A phenylalanine sits on a loop amid leucines, isoleucines and prolines, and that greasy patch is our site. Our target is a mosquito (Culicidae) protein with an MD-2-related lipid-recognition domain. Every structure here is computed, as is every judgment that binding rises, falls or holds steady.

Here is the target: MYKFLLIAALVPAILAQTPVRQCPNGAGLPESVDINGCTTSPCPIQNGAPIQAVARGITSPVATNGMTSYIVIRLAGLQIPFPMPDGLEDACAVGTAPGTCPVSAGQTFDYTLDHEGQALALTGVTVQVEVGLRADDNSVIGCLLFDAQIVG

And here is our starting minibinder: LEEYVRLAERKMDENGITHPVIREGVRIAVYLVVSNWEAYGAKDKDAKSKALIQMLIDQAKEIQAALAQ

Here is the predicted structure of the unmutated complex.
Amino acid sequence: MYKFLLIAALVPAILAQTPVRQCPNGAGLPESVDINGCTTSPCPIQNGAPIQAVARGITSPVATNGMTSYIVIRLAGLQIPFPMPDGLEDACAVGTAPGTCPVSAGQTFDYTLDHEGQALALTGVTVQVEVGLRADDNSVIGCLLFDAQIVG
Amino acid sequence: LEEYVRLAERKMDENGITHPVIREGVRIAVYLVVSNWEAYGAKDKDAKSKALIQMLIDQAKEIQAALAQ
């Protein structure tokens, strides 16, 4: 007589790789991306829930004193700048390690975007989501694009 | 929020935006963005919402014109 093999391998999400692609602007992709632990496109985004995007291994092609994060939603041909709570867009102050800025050309760093989700979103809608960082000269120093489906 | 959806509807009517997929996209965009601004308690929400709607109308005109070619 014998028992089941244990199959419950609960692998930590630390190894999760969200399926992302290069933005149309051609800016460099982070080496790895984890968005809410998503591993299969489209990523489910629960209506009203927080969204965390962790981008590791961003390499800036330019030197810059500041960095501004942004989100663009692409839907029905529309390019919709998604709202950032005041101050969240300052990537030197929020989402990077202390001392990341000023950024040197060729410097590699990690960025985390925590966006509070209390939106009244439409369920079943699939959108393309662009998340990027701009240097002071407005060049995009890192950018990712992924598909999101609003659930809830 | 509903006031801005109604404003977007009026602006689409005034600007000849008739394509149903484009109109639905504009409504969704207004819901998505304005509801987040309301949830955050964003400053200047009214001015931002009106500017958003004008930007969406401008894009919608371009998309509809491109489809007509």

The binder has 69 residues, and every higher number we meet belongs to the target. That phenylalanine is Phe82. Beside it lies a hairpin running from Ile73 to Pro81, with Ala76 and Gly77 at the turn, and nearby is a loop carrying Gln118, Leu120 and Leu122. The binder lays helix 2 across this surface and helix 3 along the hairpin. We compare each variant with the baseline, the best design so far.

## Variant 1

Once p.Ala29Val + p.Trp37Leu + p.Leu56Phe is introduced, predicted binding becomes far weaker. In the baseline, these binder positions rest on the target's Ile80, Pro83 and Leu78, respectively. The variant has no reliable docking arrangement. Extra bulk at 29 or 56 may crowd the hairpin, but we cannot separate the mutations.

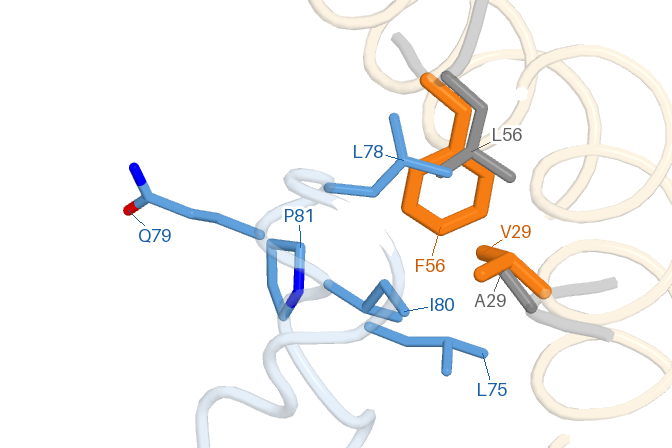
Here are p.Ala29Val and p.Leu56Phe near Leu78 and Ile80, with old side chains gray, new ones orange and target residues blue. The close-ups each come from a single predicted structure, whose polar contacts are dashed; the description keeps to bonds found in a majority of the models.

## Variant 2

At first look, p.Ser35Trp + p.Trp37Leu + p.Tyr40Ile + p.Gln59Leu seems to hurt predicted binding badly. Again, no dependable complex emerges. The new side chains cannot make Tyr40's hydrogen bond to target His115, or Gln59's to the backbone of Gln79. Meanwhile, helix 2 gives up its ring against Pro83 and acquires one where Ser35 only grazed the target.

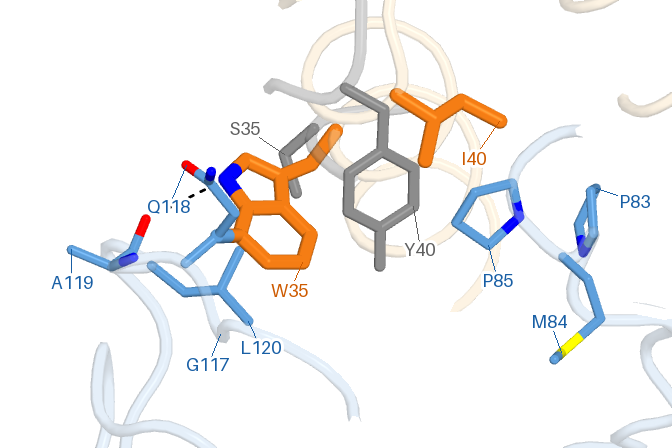
We see p.Tyr40Ile and p.Ser35Trp beside Pro83, Pro85 and Gln118.

## Variant 3

The mutant p.Val21Phe + p.Val26Trp + p.Leu32Phe + p.Ile63Asn is classified as strongly affinity-reducing in the prediction. Phe32 reaches more of the hydrophobic patch, and Asn63 hydrogen-bonds to the Gly77 backbone. But Trp26 only brushes Leu78, Ile28 loses Leu122, and Val33 and Trp37 both leave Pro83. Perhaps the larger rings unseat helix 2.

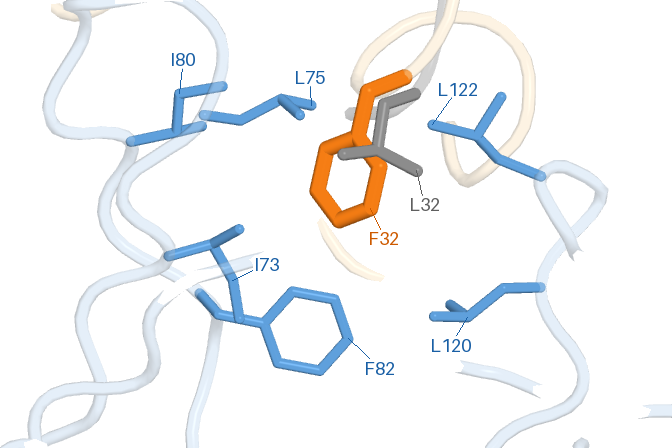
With the old binder overlaid on the new pose, p.Leu32Phe appears among Ile73, Phe82 and Leu120.

## Variant 4

Predicted affinity following p.Ser35Val + p.Met55Ser + p.Gln59Leu turns out far lower, with no trustworthy placement on the target. In the baseline, Met55 covers Pro81 while Gln59 bonds to the Gln79 backbone. Serine is short and polar, and leucine's side chain cannot hydrogen-bond, so helix 3 plausibly loses both holds on the strand.

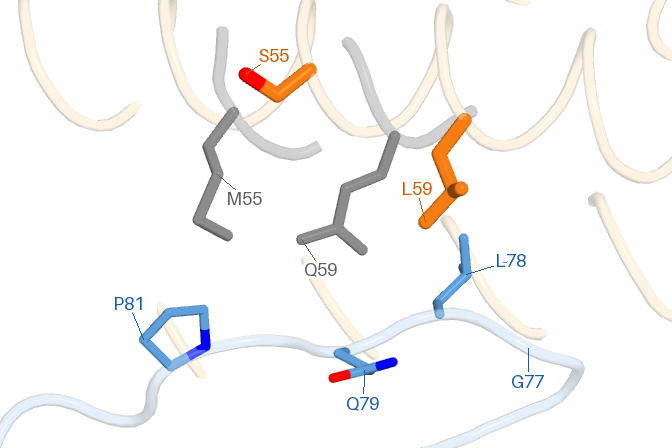
Here are p.Gln59Leu and p.Met55Ser opposite Gln79 and Pro81.

## Variant 5

Next comes p.Leu32Met + p.Ile63Leu, and the computed verdict is a roughly equivalent binder. Flexible Met32 keeps Ile73 and Phe82 and adds Ile80 and Leu120, while Tyr40 picks up Met84. However, Leu63 retains only Gly77, and both it and Leu56 let go of Leu78. Gains and losses may cancel, and the baseline stays.

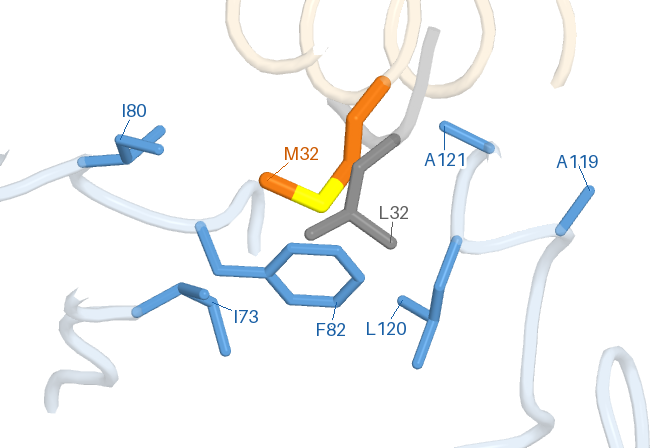
We see p.Leu32Met among Ile73, Ile80, Phe82 and Leu120.

## Variant 6

With p.Leu32Val + p.Gln59Ala in place, the binder is expected to be much weaker. It finds no convincing position on the target. Both mutations shorten a contacting side chain: valine may fall short of Ile73 and Phe82, and alanine cannot supply the hydrogen bond to Gln79.

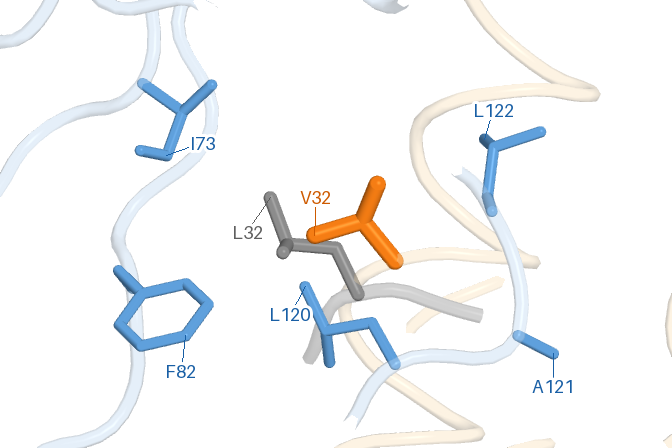
Here is p.Leu32Val near Ile73 and Phe82.

## Variant 7

A quick pass on p.Leu1Tyr + p.Tyr31Gly + p.Leu32Met + p.Val33Glu suggests severe harm to predicted binding. The docking is too uncertain to read. Positions 1 and 31 had no stable target contact, and Met32 was tolerated earlier. I suspect the charge placed where Val33 met nonpolar Pro83, or glycine loosening helix 2.

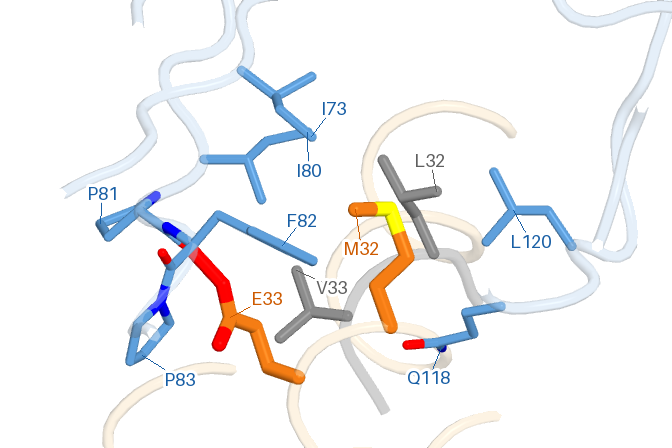
We see p.Leu32Met and p.Val33Glu by Ile80, Phe82 and Pro83.

## Variant 8

For p.Leu1Met + p.Leu32Met + p.Leu52Phe + p.Ile63Leu, the computed classification is affinity-enhancing. The contact changes of variant 5 recur, with one addition: Phe52 on helix 3 lies against target Ile80, where Leu52 had no lasting contact. Met1 stays clear of the target, so the ring is the likelier contributor, though it is never tested alone. All four mutations enter the baseline.

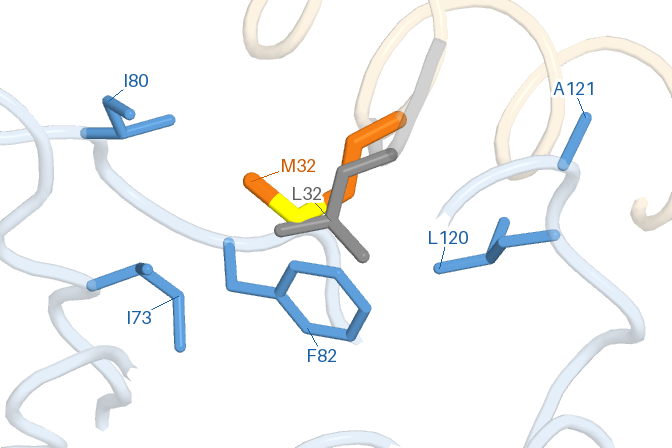
Here is p.Leu32Met with Ile73, Ile80, Phe82 and Leu120.

## Variant 9

After p.Asn36Phe + p.Lys45Leu, modelled affinity comes out higher. Phe36 keeps the asparagine's contacts with Phe82, Pro83 and Gln118 and extends to Pro85 and His115. An aromatic ring plausibly suits these phenylalanine and proline surfaces better than an amide does. Tyr40 leaves Pro83 and Met84 and hydrogen-bonds to the Asp86 backbone. Position 45 has no steady contact either way, and we carry both mutations forward.

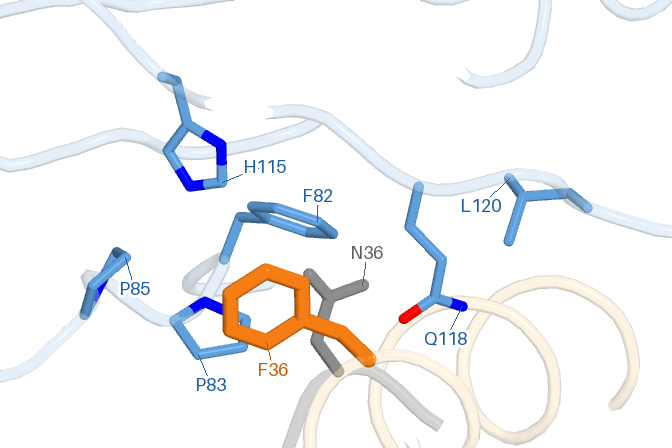
We see p.Asn36Phe beside Phe82, Pro83, Pro85 and His115.

## Variant 10

Our next entry is p.Tyr31Phe + p.Phe36Met + p.Tyr40Phe + p.Gln59Leu, and the predicted verdict is a greatly impaired binder. Phe31 and Phe40 both broaden their packing, although Phe40 gives up the bond to Asp86. Met36 gains Leu120 but abandons Pro83, Pro85 and His115. Leu59 merely skims the strand, without its hydrogen bond. Added hydrophobic contact apparently cannot offset these losses.

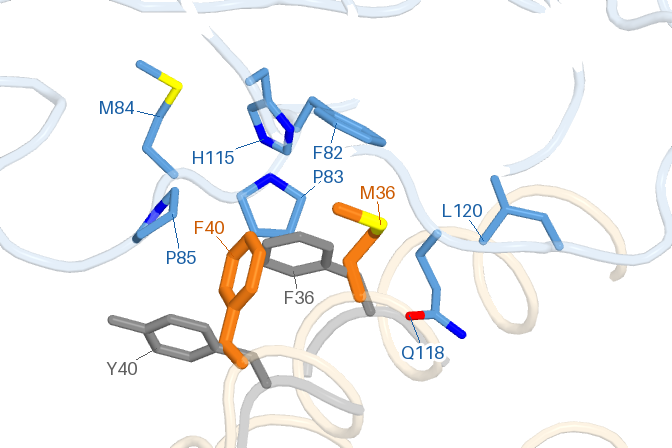
Here are p.Phe36Met and p.Tyr40Phe around Phe82, Pro83, Pro85 and His115.

## Variant 11

Once we introduce p.Ala39Val + p.Phe52Ile + p.Leu56Ile + p.Ala60Ser, predicted binding becomes much weaker. Ile52 no longer reaches target Ile80, and although Ile56 now does, Met32 loses it. Val39 eases off Gln118, Ile28 leaves Leu122, and Ser60 remains marginal. This fits a role for the ring at 52, but these replacements are also less favorable in helices.

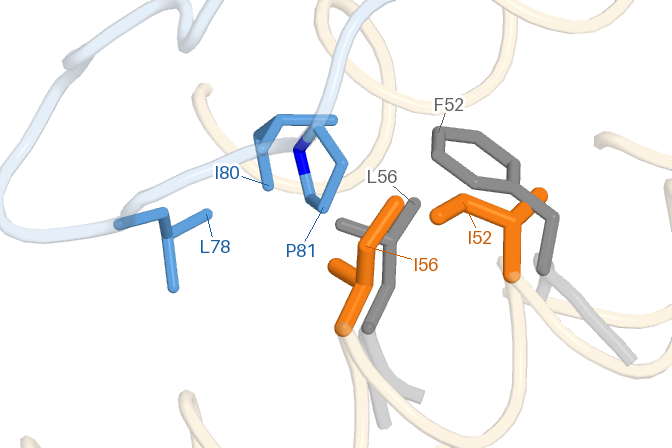
We see p.Phe52Ile and p.Leu56Ile along Leu78, Ile80 and Pro81.

## Variant 12

On a quick reading, p.Val21Arg + p.Ile22Tyr + p.Ser35His seems about neutral for predicted binding. Arg21 settles against target Ala76, which Tyr22 only grazes. His35 gives up Leu120, while Met32 contacts it and Leu63 reaches Leu78. These look like small exchanges around the rim, and we keep the baseline.

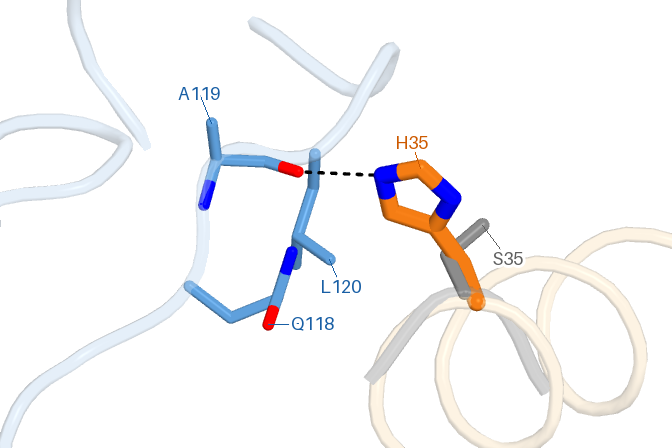
Here is p.Ser35His near Gln118, Ala119 and Leu120.

## Variant 13

The computation classes p.Val26Ile + p.Tyr31Ala + p.Phe36Tyr + p.Ala60Pro as strongly affinity-reducing. Ala31 loses the tyrosine's contacts with Leu120 and Leu122, and Tyr36 drops Gln118, while Ile26 gains a firmer hold on Leu78 and Met32 adds Leu122. Position 60 stays marginal, but proline lacks the backbone NH that a helix needs. It may disturb helix 3 right beside Gln59.

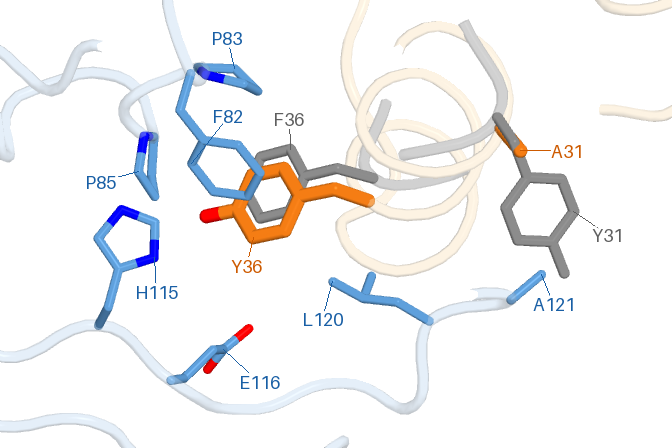
We see p.Phe36Tyr and p.Tyr31Ala with Phe82, Pro83 and Leu120.

## Variant 14

Expected affinity following p.Ile22Val + p.Tyr40Phe + p.Leu63Phe turns out lower. Val22 loses a faint touch on Leu78. Phe40 exchanges Pro85 and the Asp86 hydrogen bond for packing on Glu116, and Phe63 spreads over Ala76 as well as Gly77. These contacts do not point to a clear cause.

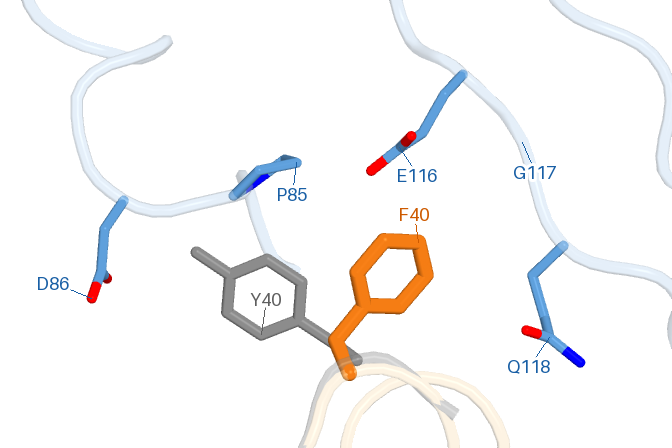
Here is p.Tyr40Phe near Pro85, Asp86 and Glu116.

## Variant 15

Now take p.Tyr31Arg + p.Val33Met + p.Tyr40Glu, for which the modelled verdict is an improved binder. Where Val33 met only Pro83, Met33 spans Ile80, Phe82 and Pro83. Arg31 withdraws from Leu120 and Leu122, and Met32 takes them up while leaving Phe82. Ile28 loses Leu122, and Phe36 loses Pro85.

Glu40 makes no lasting contact, so the tyrosine's hydrogen bond appears dispensable here. The methionines may fill the central patch better, with the new charges left toward water, though no mutation is isolated. All three join the baseline.

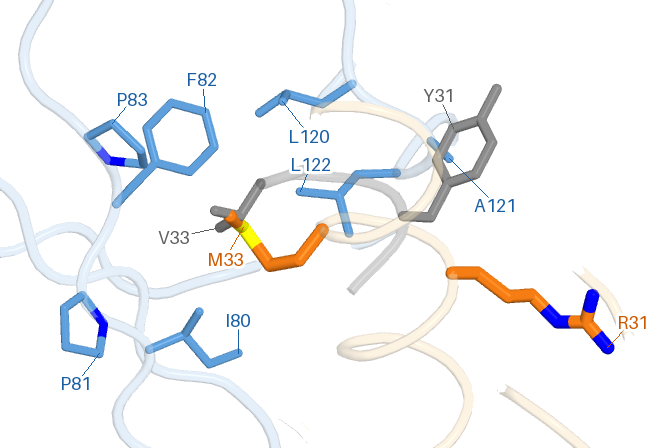
We see p.Val33Met and p.Tyr31Arg by Ile80, Phe82, Pro83 and Ala121.

## Variant 16

With p.Met32Leu + p.Met33Leu + p.Phe36Glu introduced, predicted binding is far weaker. Leu32 regains Phe82 but loses Ile80 and Leu122, and Leu33 loses Phe82. Glu36 hydrogen-bonds to Gln118 but no longer covers Phe82 or Pro83. Shorter reach and a charge beside the hydrophobic patch probably outweigh that new bond.

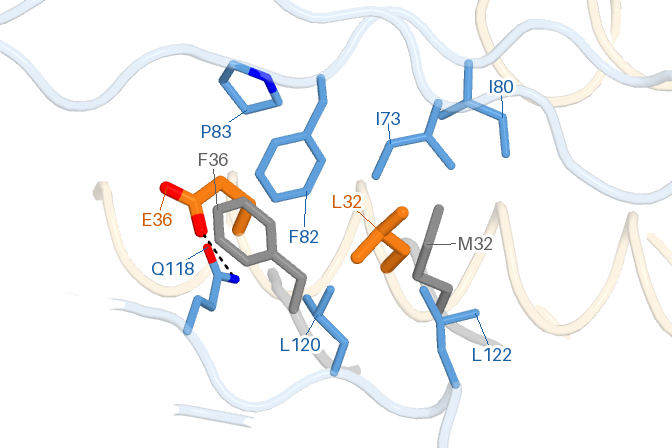
Here are p.Met32Leu and p.Phe36Glu with Ile80, Phe82, Pro83 and Gln118.

## Variant 17

A look at p.Arg31Phe + p.Phe36Trp suggests that it hurts predicted binding. Phe31 gains target Leu122, but Met32 loses Leu120. Trp36 holds Phe82 and Gln118 and slips off Pro83, so the larger ring may fit this spot less well. The baseline stands.

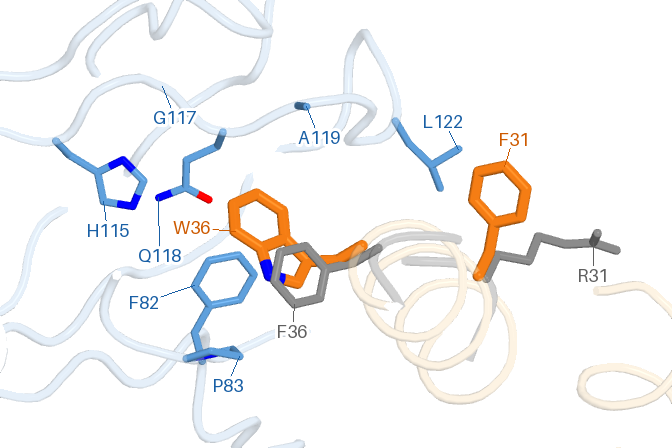
We see p.Phe36Trp and p.Arg31Phe near Phe82, Pro83, Gln118 and Leu122.

## What this target wants

The best design is variant 15, which also carries the mutations of variants 8 and 9. It is predicted to bind far better than the start, with a confidently modelled interface.

Its sequence is: MEEYVRLAERKMDENGITHPVIREGVRIAVRMMVSFWEAEGAKDLDAKSKAFIQMLIDQAKELQAALAQ

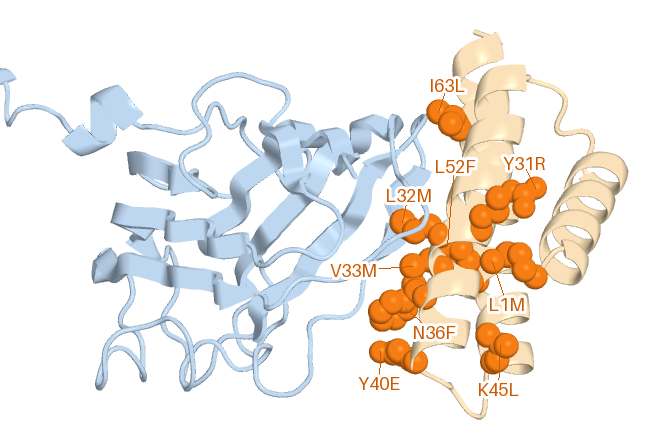
The whole final complex shows the target in pale blue and the binder in pale orange, with side chains that differ from the start as orange spheres.

The predictions favor a hydrophobic face on helix 2. Long, flexible Met32 reaches the target's Ile73, Ile80, Leu120 and Leu122, and Met33 covers Ile80, Phe82 and Pro83. Phe36 lies on Phe82, Pro83 and Gln118, while Ile28 meets Leu75 and small Ala29 sits against Ile80.

On helix 3, they favor an aromatic Phe52 on Ile80, Met55 over Pro81, an aliphatic residue at 63 by Gly77, and Gln59 hydrogen-bonded to the Gln79 backbone. Every variant replacing that glutamine fares far worse, although always alongside other mutations.

Because the mutations come in groups, the cautions are inferences too. The predictions tolerate charge at binder positions 31 and 40 but argue against it at 33 and 36. They also discourage shortening 32, replacing the phenylalanine at 36 or 52, and putting glycine or proline within the helices. What they favor overall is close nonpolar packing around Ile80, Phe82 and Pro83, with a hydrogen bond to the neighboring strand.